The starting design was an 85-residue minibinder that lay against a DUF2147 domain-containing protein from Betaproteobacteria, meeting it with two helices and a loop. The structures and binding outcomes described here all came from computer prediction, and none was measured.

Target sequence: MTLLSLHHRSGRAFAAVLLFATAFTAQAQPSSAAADPRGRWITANGNLEVEVAPCGAALCGTVTKVLGNRSMAPGGGDMQAADKRPALGMTLLKDFAPVDATADPARPPTEWAGEIYNRENGKTYRCNMSVSTAGNAAGELLLHAYVGLPLFGKTQRWVRVASND

Starting binder sequence: MVVEVDLEEGKVVFEFRGRRYELPFKIVEGDNSLEEAYEFYLKLVRKLRKLGFSKKDAKAVAVAIMRELKKNGLFSGARRVELED

Predicted structure:
């Protein structure tokens, strides 16, 4: 009395096609993450951790940790900052807007222009910002500050903070 | 145009339209600012203008000189230069 329902062989081809189609939709990750200036960075002298994040339509950089007090001057030593305010919470990078933006979403911006504040001398400079992966796969933030023409500027390299999060 | 920096004698040497120029300088030690680099460029332009360069040519030559000075470690670290007369 157990000869029922052993023979249902319908519908077996459609499930494989649906699983294959759903696998195609899972790979839409942009490849620009390493070139993204957003995130946390250690300043060139190692003194500060700075978070680069949106501020309106631009990017800004705000101090999130104070790590040291080294001078950028030749010969080193302790920084004699003109700005005596606590560094924590300061905006060091202001209003960085893309300079090479296009309408093509597959070609994200690679360079930004804005202002950098130097706590040591209390001065603000025009600055170009980009990310390089040539010497470090995690990226280096390139900050080229200048007066007049960019040729007369200096470039700092900030290193990306390794995330434990 | 070829620009040469002679660190031993303290001069910049270049040729422009078949004429050789030498600009003496002295090396100044210590920290330098972005303002000092730009001010030096403006002094270069003024000196070249006094030598009879057009405004356009003086700027182009000054840029070439600054580029070569930076390749030689000047205005990029502990040392810069000041022009001499």
């Amino acid at each position: 009395m157990t000869l029922l329902s052993l023979h249902h062989r319908s519908g077996r081809a459609f499930a494989a096609v649906l699983l294959f189609a759903t696998a195609f939709t899972a790979q839409a990750q942009p490849s620009s993450a390493a070139a993204d200036p957003r995130g946390r960075w250690i300043t060139a002298n190692g003194n500060l951790e700075v978070e680069v994040a949106p501020c309106g339509a631009a990017l800004c950089g705000t101090v999130t940790k104070v790590l040291g007090n080294r001078s950028m001057a030749p010969g080193g030593g302790d920084m004699q900052a003109a700005d005596k305010r606590p560094a924590l919470g300061m905006t060091l990078l202001k209003d960085f807007a893309p300079v090479d933006a296009t309408a093509d979403p597959a070609r994200p911006p690679t360079e930004w222009a804005g202002e950098i504040y130097n706590r040591e001398n209390g001065k603000t400079y025009r600055c170009n910002m980009s990310v390089s992966t040539a010497g470090n796969a995690a990226g280096e933030l390139l900050l080229h500050a200048y007066v007049g023409l960019p040729l007369f500027g200096k470039t700092q390299r900030w290193v990306r903070v390794a995330s434990n999060d | 145009m070829v620009v040469e920096v002679d660190l031993e004698e303290g001069k910049v040497v270049f040729e422009f339209r078949g004429r050789r120029y030498e600009l003496p300088f002295k090396i100044v030690e210590g920290d330098n600012s972005l303002e000092e680099a730009y001010e030096f460029y403006l002094k270069l332009v003024r000196k070249l203008r006094k030598l009879g360069f057009s405004k356009k040519d003086a700027k182009a030559v000054a840029v070439a000189i600054m580029r070569e000075l930076k390749k030689n470690g000047l205005f990029s670290g502990a040392r810069r230069v000041e022009l001499e007369d």

On the binder's first helix, L34 sat among target Y125, A145, Y146, V147, G153 and K154. Its neighbour E35 formed a salt bridge with target K123 and a hydrogen bond to target Y125. Further along, binder Y38 rested on target V147 and G148, and binder Y41 on target F152.

From the second helix, binder V63 and R67 touched target L151, binder M66 touched target F152, and binder K70 hydrogen-bonded to the backbone of target G153. In the loop before the first helix, binder D31 lay against target P74, and binder N32 made a backbone hydrogen bond to target K154. Each mutant was built from the best design so far, called the parent, and compared with it.

## Mutant 1: L34G

L34G removed the binder side chain that sat among target Y125, A145, Y146, V147, G153 and K154. Introduced into the binder, it gave a lower predicted affinity. The mutant could not be placed on the target with confidence. Glycine probably left this largely nonpolar site unfilled, and its flexibility may also have weakened the helix. The starting design remained the parent.

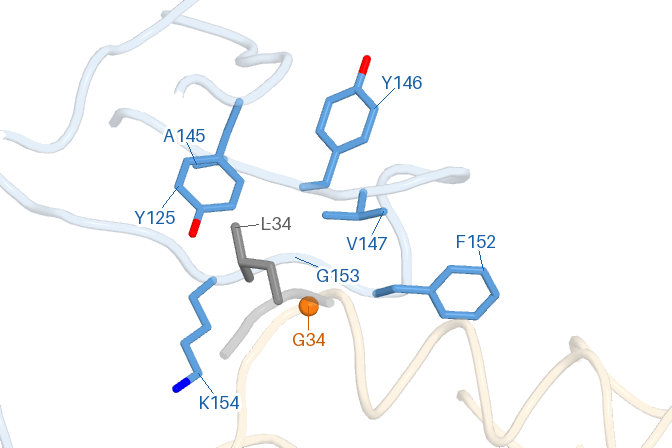
Binder L34G beside target Y125, A145, Y146, V147, F152, G153 and K154, with the old side chain in gray, the new residue in orange and target residues in blue. These views use one predicted model apiece and draw its polar contacts as dashes; the text goes by what most predictions agree on, which may be fewer bonds.

## Mutant 2: E35K

The binder was altered by E35K, reversing the charge of the residue that paired with target K123, hydrogen-bonded to Y125 and leaned on V147. Its modelled grip on the target was thereby loosened. No reliable bound arrangement emerged. A lysine here would be expected to repel target K123 and could not accept a hydrogen bond from the tyrosine. The glutamate was kept.

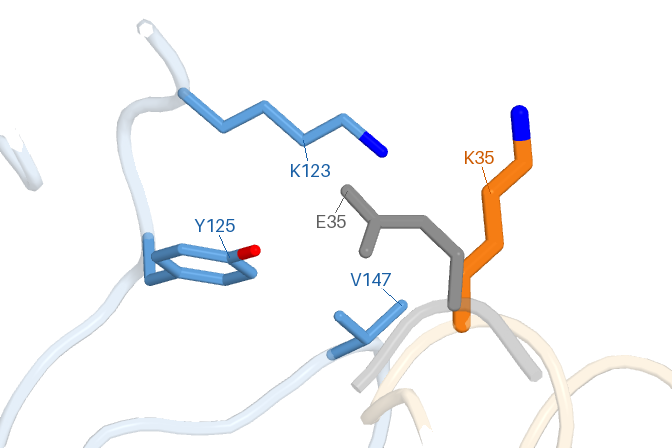
Binder E35K with target K123, Y125 and V147.

## Mutant 3: N32V and Y38W

N32V changed the binder loop residue that made a backbone hydrogen bond to target K154, and Y38W enlarged the ring resting on target V147 and G148. For the pair, the direction of predicted binding was upward.

Binder V32 retained the backbone bond, while W38 kept the tyrosine's contacts and also reached target L149 and F152. The broader indole ring plausibly covered more of this hydrophobic target loop, although this mutant alone could not divide the credit between the substitutions. Both were carried into the new parent.

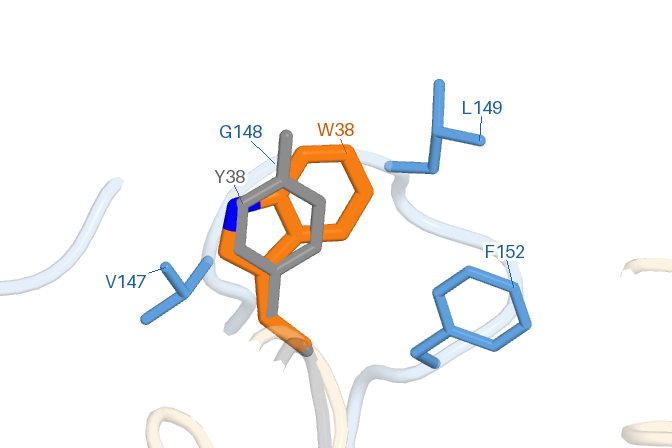
Binder Y38W with target V147, G148, L149 and F152.

## Mutant 4: A60E

A60E put a negative charge on the binder's second helix, where alanine had no lasting contact with the target. Once it was made, the computed interaction was about as strong as the parent's. The glutamate found no steady partner either, which probably explains the tolerance. Binder K70 picked up a packing contact with target L151, to no evident benefit, and the parent stayed as it was.

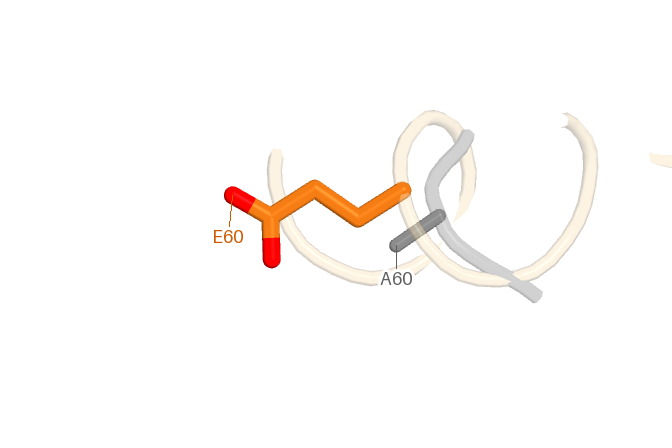
Binder A60E, with no target residue near enough to be drawn.

## Mutant 5: E35K

E35K was tried again, now in the parent carrying V32 and W38, where the glutamate still engaged target K123, Y125 and V147. Against this parent, the mutant was predicted to bind far worse, and it had no trustworthy position on the target. The wider contacts of binder W38 apparently could not make up for turning a salt bridge into a pair of like charges. The substitution was dropped.

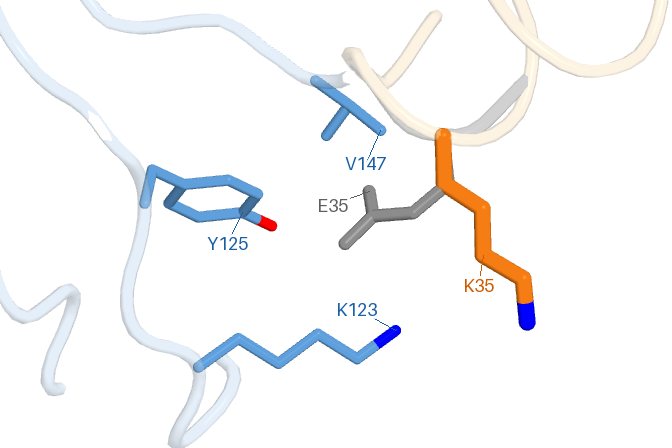
Binder E35K, laid onto the parent's pose, with target K123, Y125 and V147.

## Mutant 6: Y41F

Y41F took the hydroxyl off the binder ring that touched target F152. It gave a predicted affinity that was essentially conserved. Phenylalanine met the same target residue, suggesting that the ring made this contact and the hydroxyl added little. The parent kept Y41.

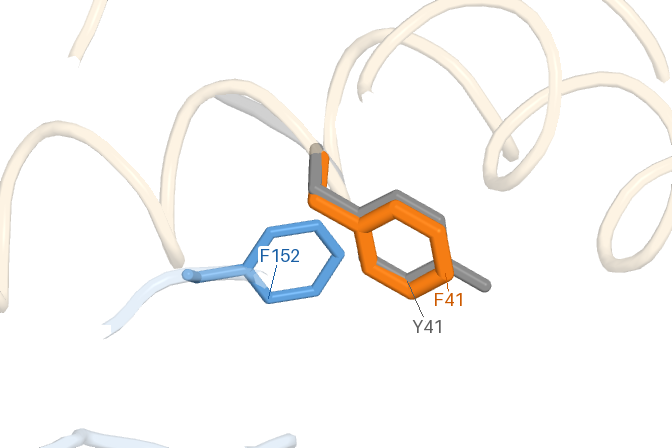
Binder Y41F next to target F152.

## Mutant 7: D31R and Y41M

The binder was altered by D31R, in the loop lying against target P74, and by Y41M, at the ring touching target F152. Its predicted hold was greatly loosened, and the model settled on no dependable complex. Arginine may have been unwelcome near the positive charge of target K154, or flexible methionine may have been a poor substitute for an aromatic ring. The two effects could not be separated, and neither substitution was kept.

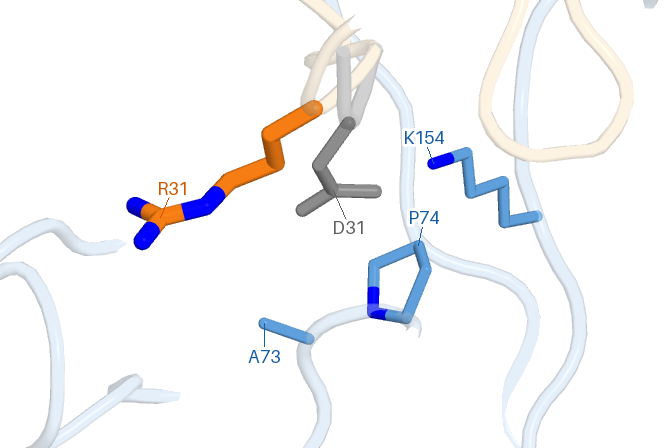
Binder D31R, superimposed on the parent's pose, with target A73, P74 and K154.

## Mutant 8: W38M and V63L

W38M replaced the binder indole spanning target V147, G148, L149 and F152, while V63L lengthened a side chain touching target L151. Predicted binding moved sharply downward. The placement was too uncertain for new contacts to be read. Loss of the broad ring was a plausible cause, but crowding by the larger leucine could also have contributed. The parent retained W38 and V63.

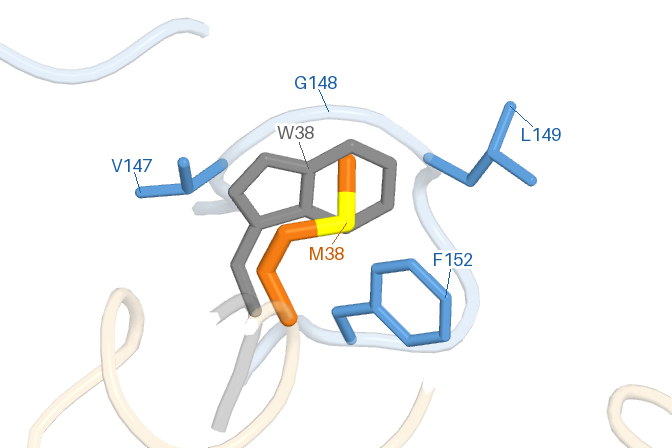
Binder W38M with target V147, G148, L149 and F152.

## Mutant 9: E35M

E35M put an uncharged side chain of similar length in place of the binder glutamate that bonded to target K123 and Y125. Once it was made, the modelled interaction was severely undermined, with no convincing bound position. Methionine brought no positive charge to repel target K123, so the result suggested that the carboxylate's own salt bridge and hydrogen bond mattered. E35 stayed in the parent.

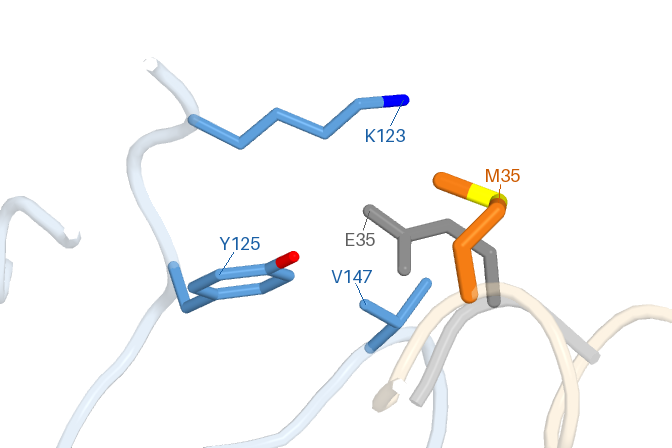
Binder E35M with target K123, Y125 and V147.

## Mutant 10: K70L

K70L replaced a lysine on the binder's second helix that, in the current parent, hydrogen-bonded to the backbone of target L151. Set against the parent, the mutant was far better in predicted binding.

The leucine now lay against target L151. Elsewhere, binder V32 lost its backbone bond to target K154, and binder L34 lost touch with target A145 and Y146. A nonpolar side chain probably suited this greasy loop better than a charged one, which is costly to shield from water, though the contacts alone did not explain so large a gain. This mutant became the parent.

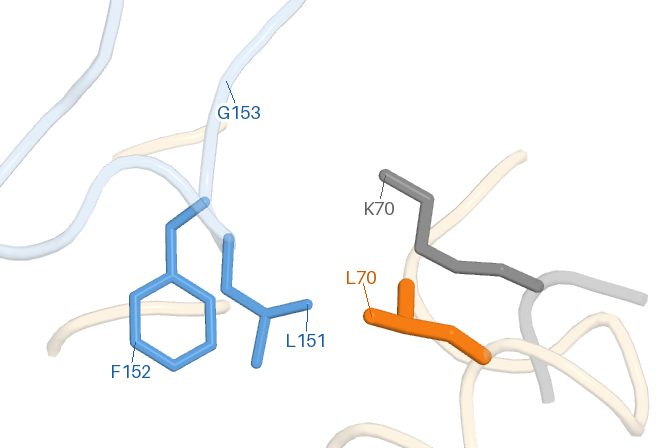
Binder K70L with target L151, F152 and G153.

## Mutant 11: M66W

M66W placed a large aromatic ring on the binder's second helix, where methionine had touched target F152. It gave an improved predicted affinity.

The tryptophan contacted both target L151 and F152 and hydrogen-bonded to the L151 backbone. Binder V32 regained its bond to target K154, and binder L34 returned to target A145 and Y146 while leaving V147. Contacts between binder Y41 and target L149, and between binder R67 and target L151, were lost. Fuller coverage of the target loop by a flat ring was a likely reason for the gain. W66 joined V32, W38 and L70 in the parent.

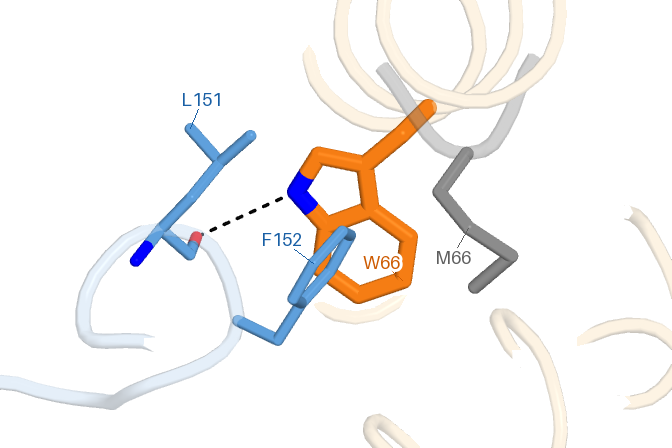
Binder M66W with target L151 and F152.

## Mutant 12: W38Y

The binder was altered by W38Y, restoring the original tyrosine where tryptophan lay across target V147, G148, L149 and F152. Its computed grip was thereby weakened. The tyrosine no longer reached target L149, though it held the other contacts. Because position 38 changed alone this time, the result supported a contribution from the tryptophan itself, probably through its greater reach. W38 was retained.

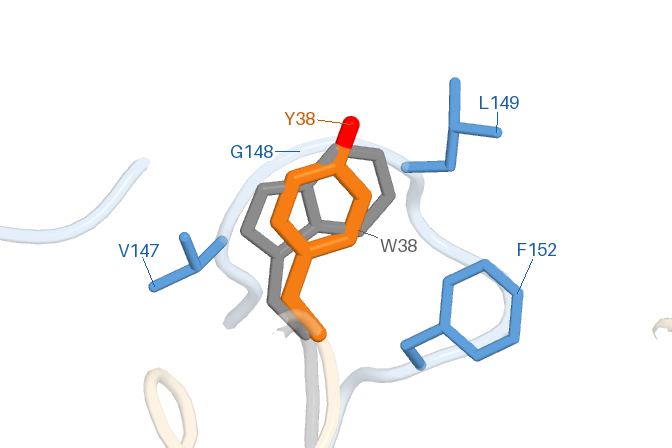
Binder W38Y with target V147, G148, L149 and F152.

## Mutant 13: L34I

L34I moved the branch point of the binder side chain nestled among target Y125, A145, Y146, G153 and K154. The direction of predicted binding was downward. Isoleucine gained target V147 but lost G153, and binder E35 slipped off target V147. Since the two side chains match in size and are both hydrophobic, shape seemed to matter: branching next to the backbone may have suited both the site and the helix less well. The parent kept leucine.

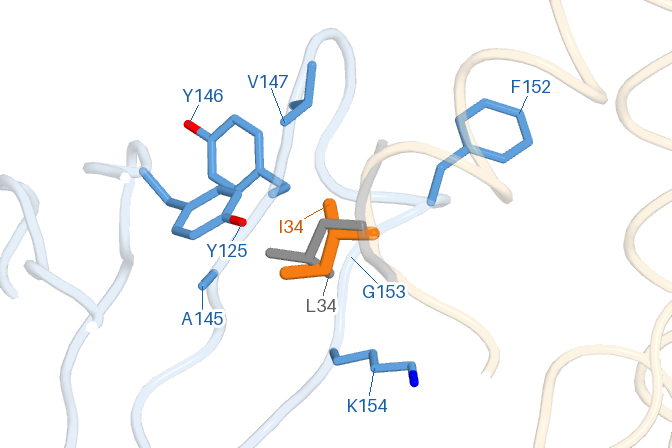
Binder L34I among target Y125, A145, Y146, V147, F152, G153 and K154.

## Mutant 14: E35D and Y41V

E35D shortened the binder's acidic link to target K123 and Y125, and Y41V put a small branched residue in place of the ring on target F152. Once both were made, the predicted interaction was much weaker, and the binder's position became uncertain. Aspartate may have fallen short of its partners despite keeping the charge, and valine may have left a gap beside target F152. Neither was tested alone, and both were discarded.

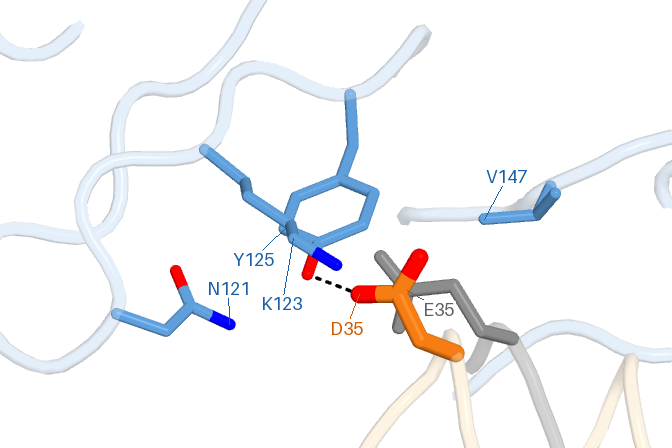
Binder E35D with target N121, K123, Y125 and V147.

## Mutant 15: K50R

K50R exchanged one positive residue for another at a position on the binder's first helix that had no persistent target contact. Compared with the parent, the mutant was roughly equivalent in predicted binding. Arginine likewise made no stable contact, so this conservative change probably left the interface undisturbed. It was not carried forward.

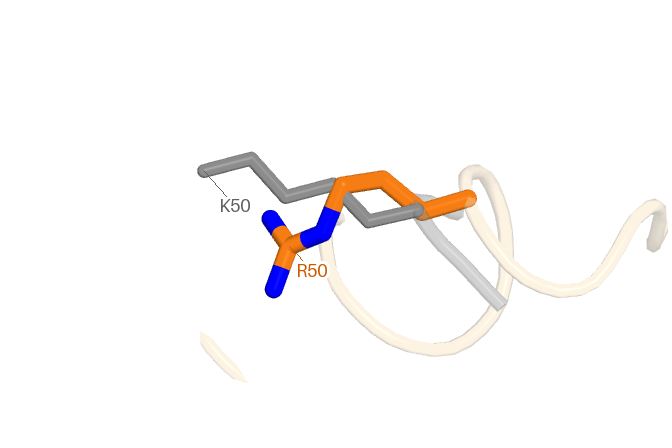
Binder K50R, with no target residue close enough to show.

## Mutant 16: G30A

G30A added a methyl group to a binder loop residue that only grazed target P74. The resulting predicted affinity was about the same as the parent's. Alanine made no consistent contact with the target, suggesting that the glycine's glancing touch had been worth little. The parent was unchanged.

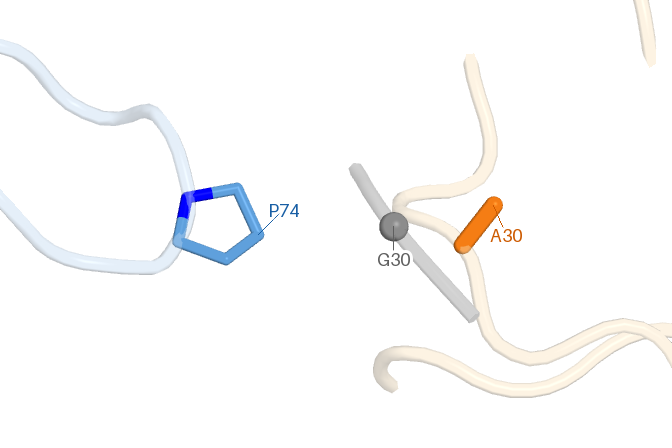
Binder G30A near target P74.

## Mutant 17: W66Y

The binder was altered by W66Y, at the ring that covered target L151 and F152 and hydrogen-bonded to the L151 backbone. Its modelled grip stayed much as it was. Tyrosine lay against both residues without making the hydrogen bond, and binder L34 regained target V147. This suggested that aromatic packing, more than the hydrogen bond, accounted for the advantage over methionine. The parent kept W66.

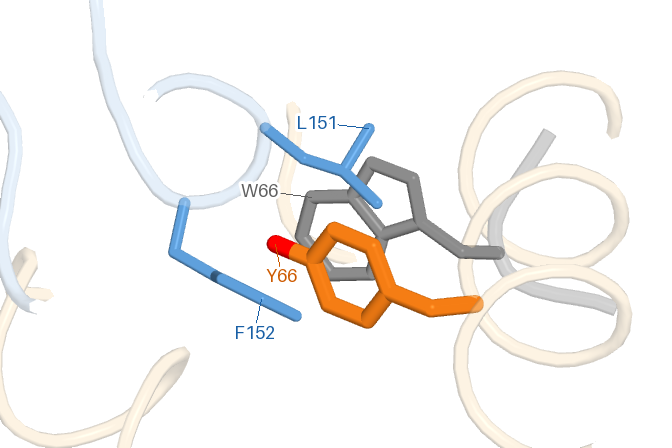
Binder W66Y with target L151 and F152.

## Mutant 18: L34T

L34T put a smaller, polar residue where the binder leucine met target Y125, A145, Y146, G153 and K154. Predicted binding fell steeply, and no well-defined complex was obtained. Threonine branches next to the backbone, as isoleucine does, and probably compounded that drawback by filling less space and bringing a hydroxyl into a mostly nonpolar site. The substitution was rejected.

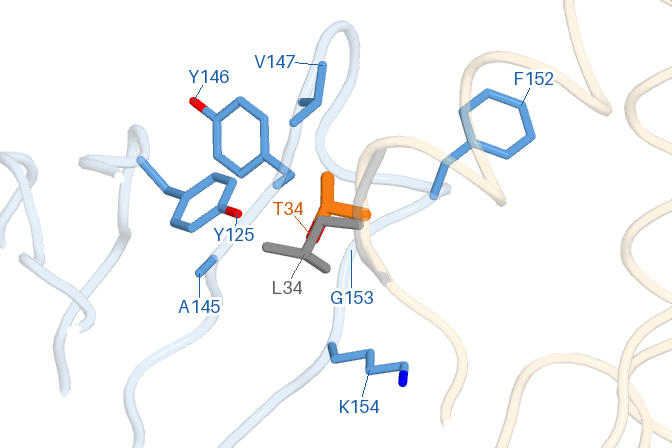
Binder L34T, laid onto the parent's pose, with target Y125, A145, Y146, V147, F152, G153 and K154.

## The final design and the target's preferences

The best design overall was mutant 11, carrying N32V, Y38W, M66W and K70L. It was predicted to bind far better than the starting design, and its interface was modelled with confidence.

Final binder sequence: MVVEVDLEEGKVVFEFRGRRYELPFKIVEGDVSLEEAWEFYLKLVRKLRKLGFSKKDAKAVAVAIWRELLKNGLFSGARRVELED

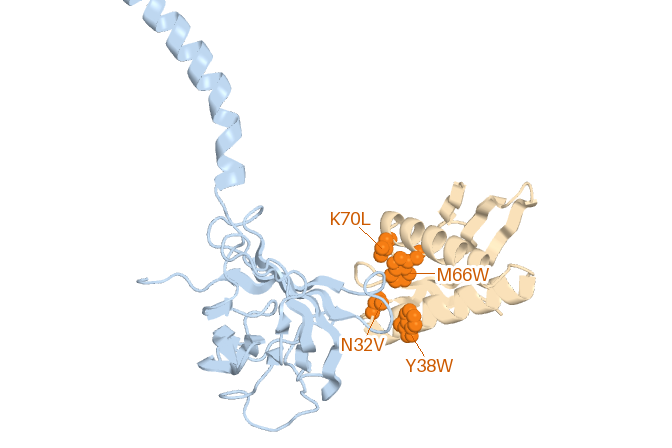
The whole final complex, with the target in pale blue, the binder in pale orange and the side chains that differ from the start as orange spheres.

The predictions favored leucine at binder position 34 and glutamate at 35 as anchors on the first helix. The leucine fitted against the target strands around Y125, A145, Y146 and K154, while the glutamate paired with target K123 and Y125.

Along the target's hydrophobic loop from V147 to F152, they favored broad rings and nonpolar side chains: tryptophan at binder position 38, tyrosine or phenylalanine at 41, and tryptophan or tyrosine at 66. Leucine was strongly preferred to lysine at 70, although it was not among the steady contacts of the final model. Binder V63 on target L151, binder V32 bonded to target K154, and binder D31 and A78 against target P74 completed the interface, but none was tested alone. The substitutions tried at binder positions 30, 50 and 60 made little difference.

The predictions argued against small or beta-branched residues at binder position 34, against a positive or nonpolar residue at 35, and against a smaller ring at 38. Giving up the ring at 41 or shortening the acid at 35 also looked unfavorable, though that evidence came only from paired substitutions.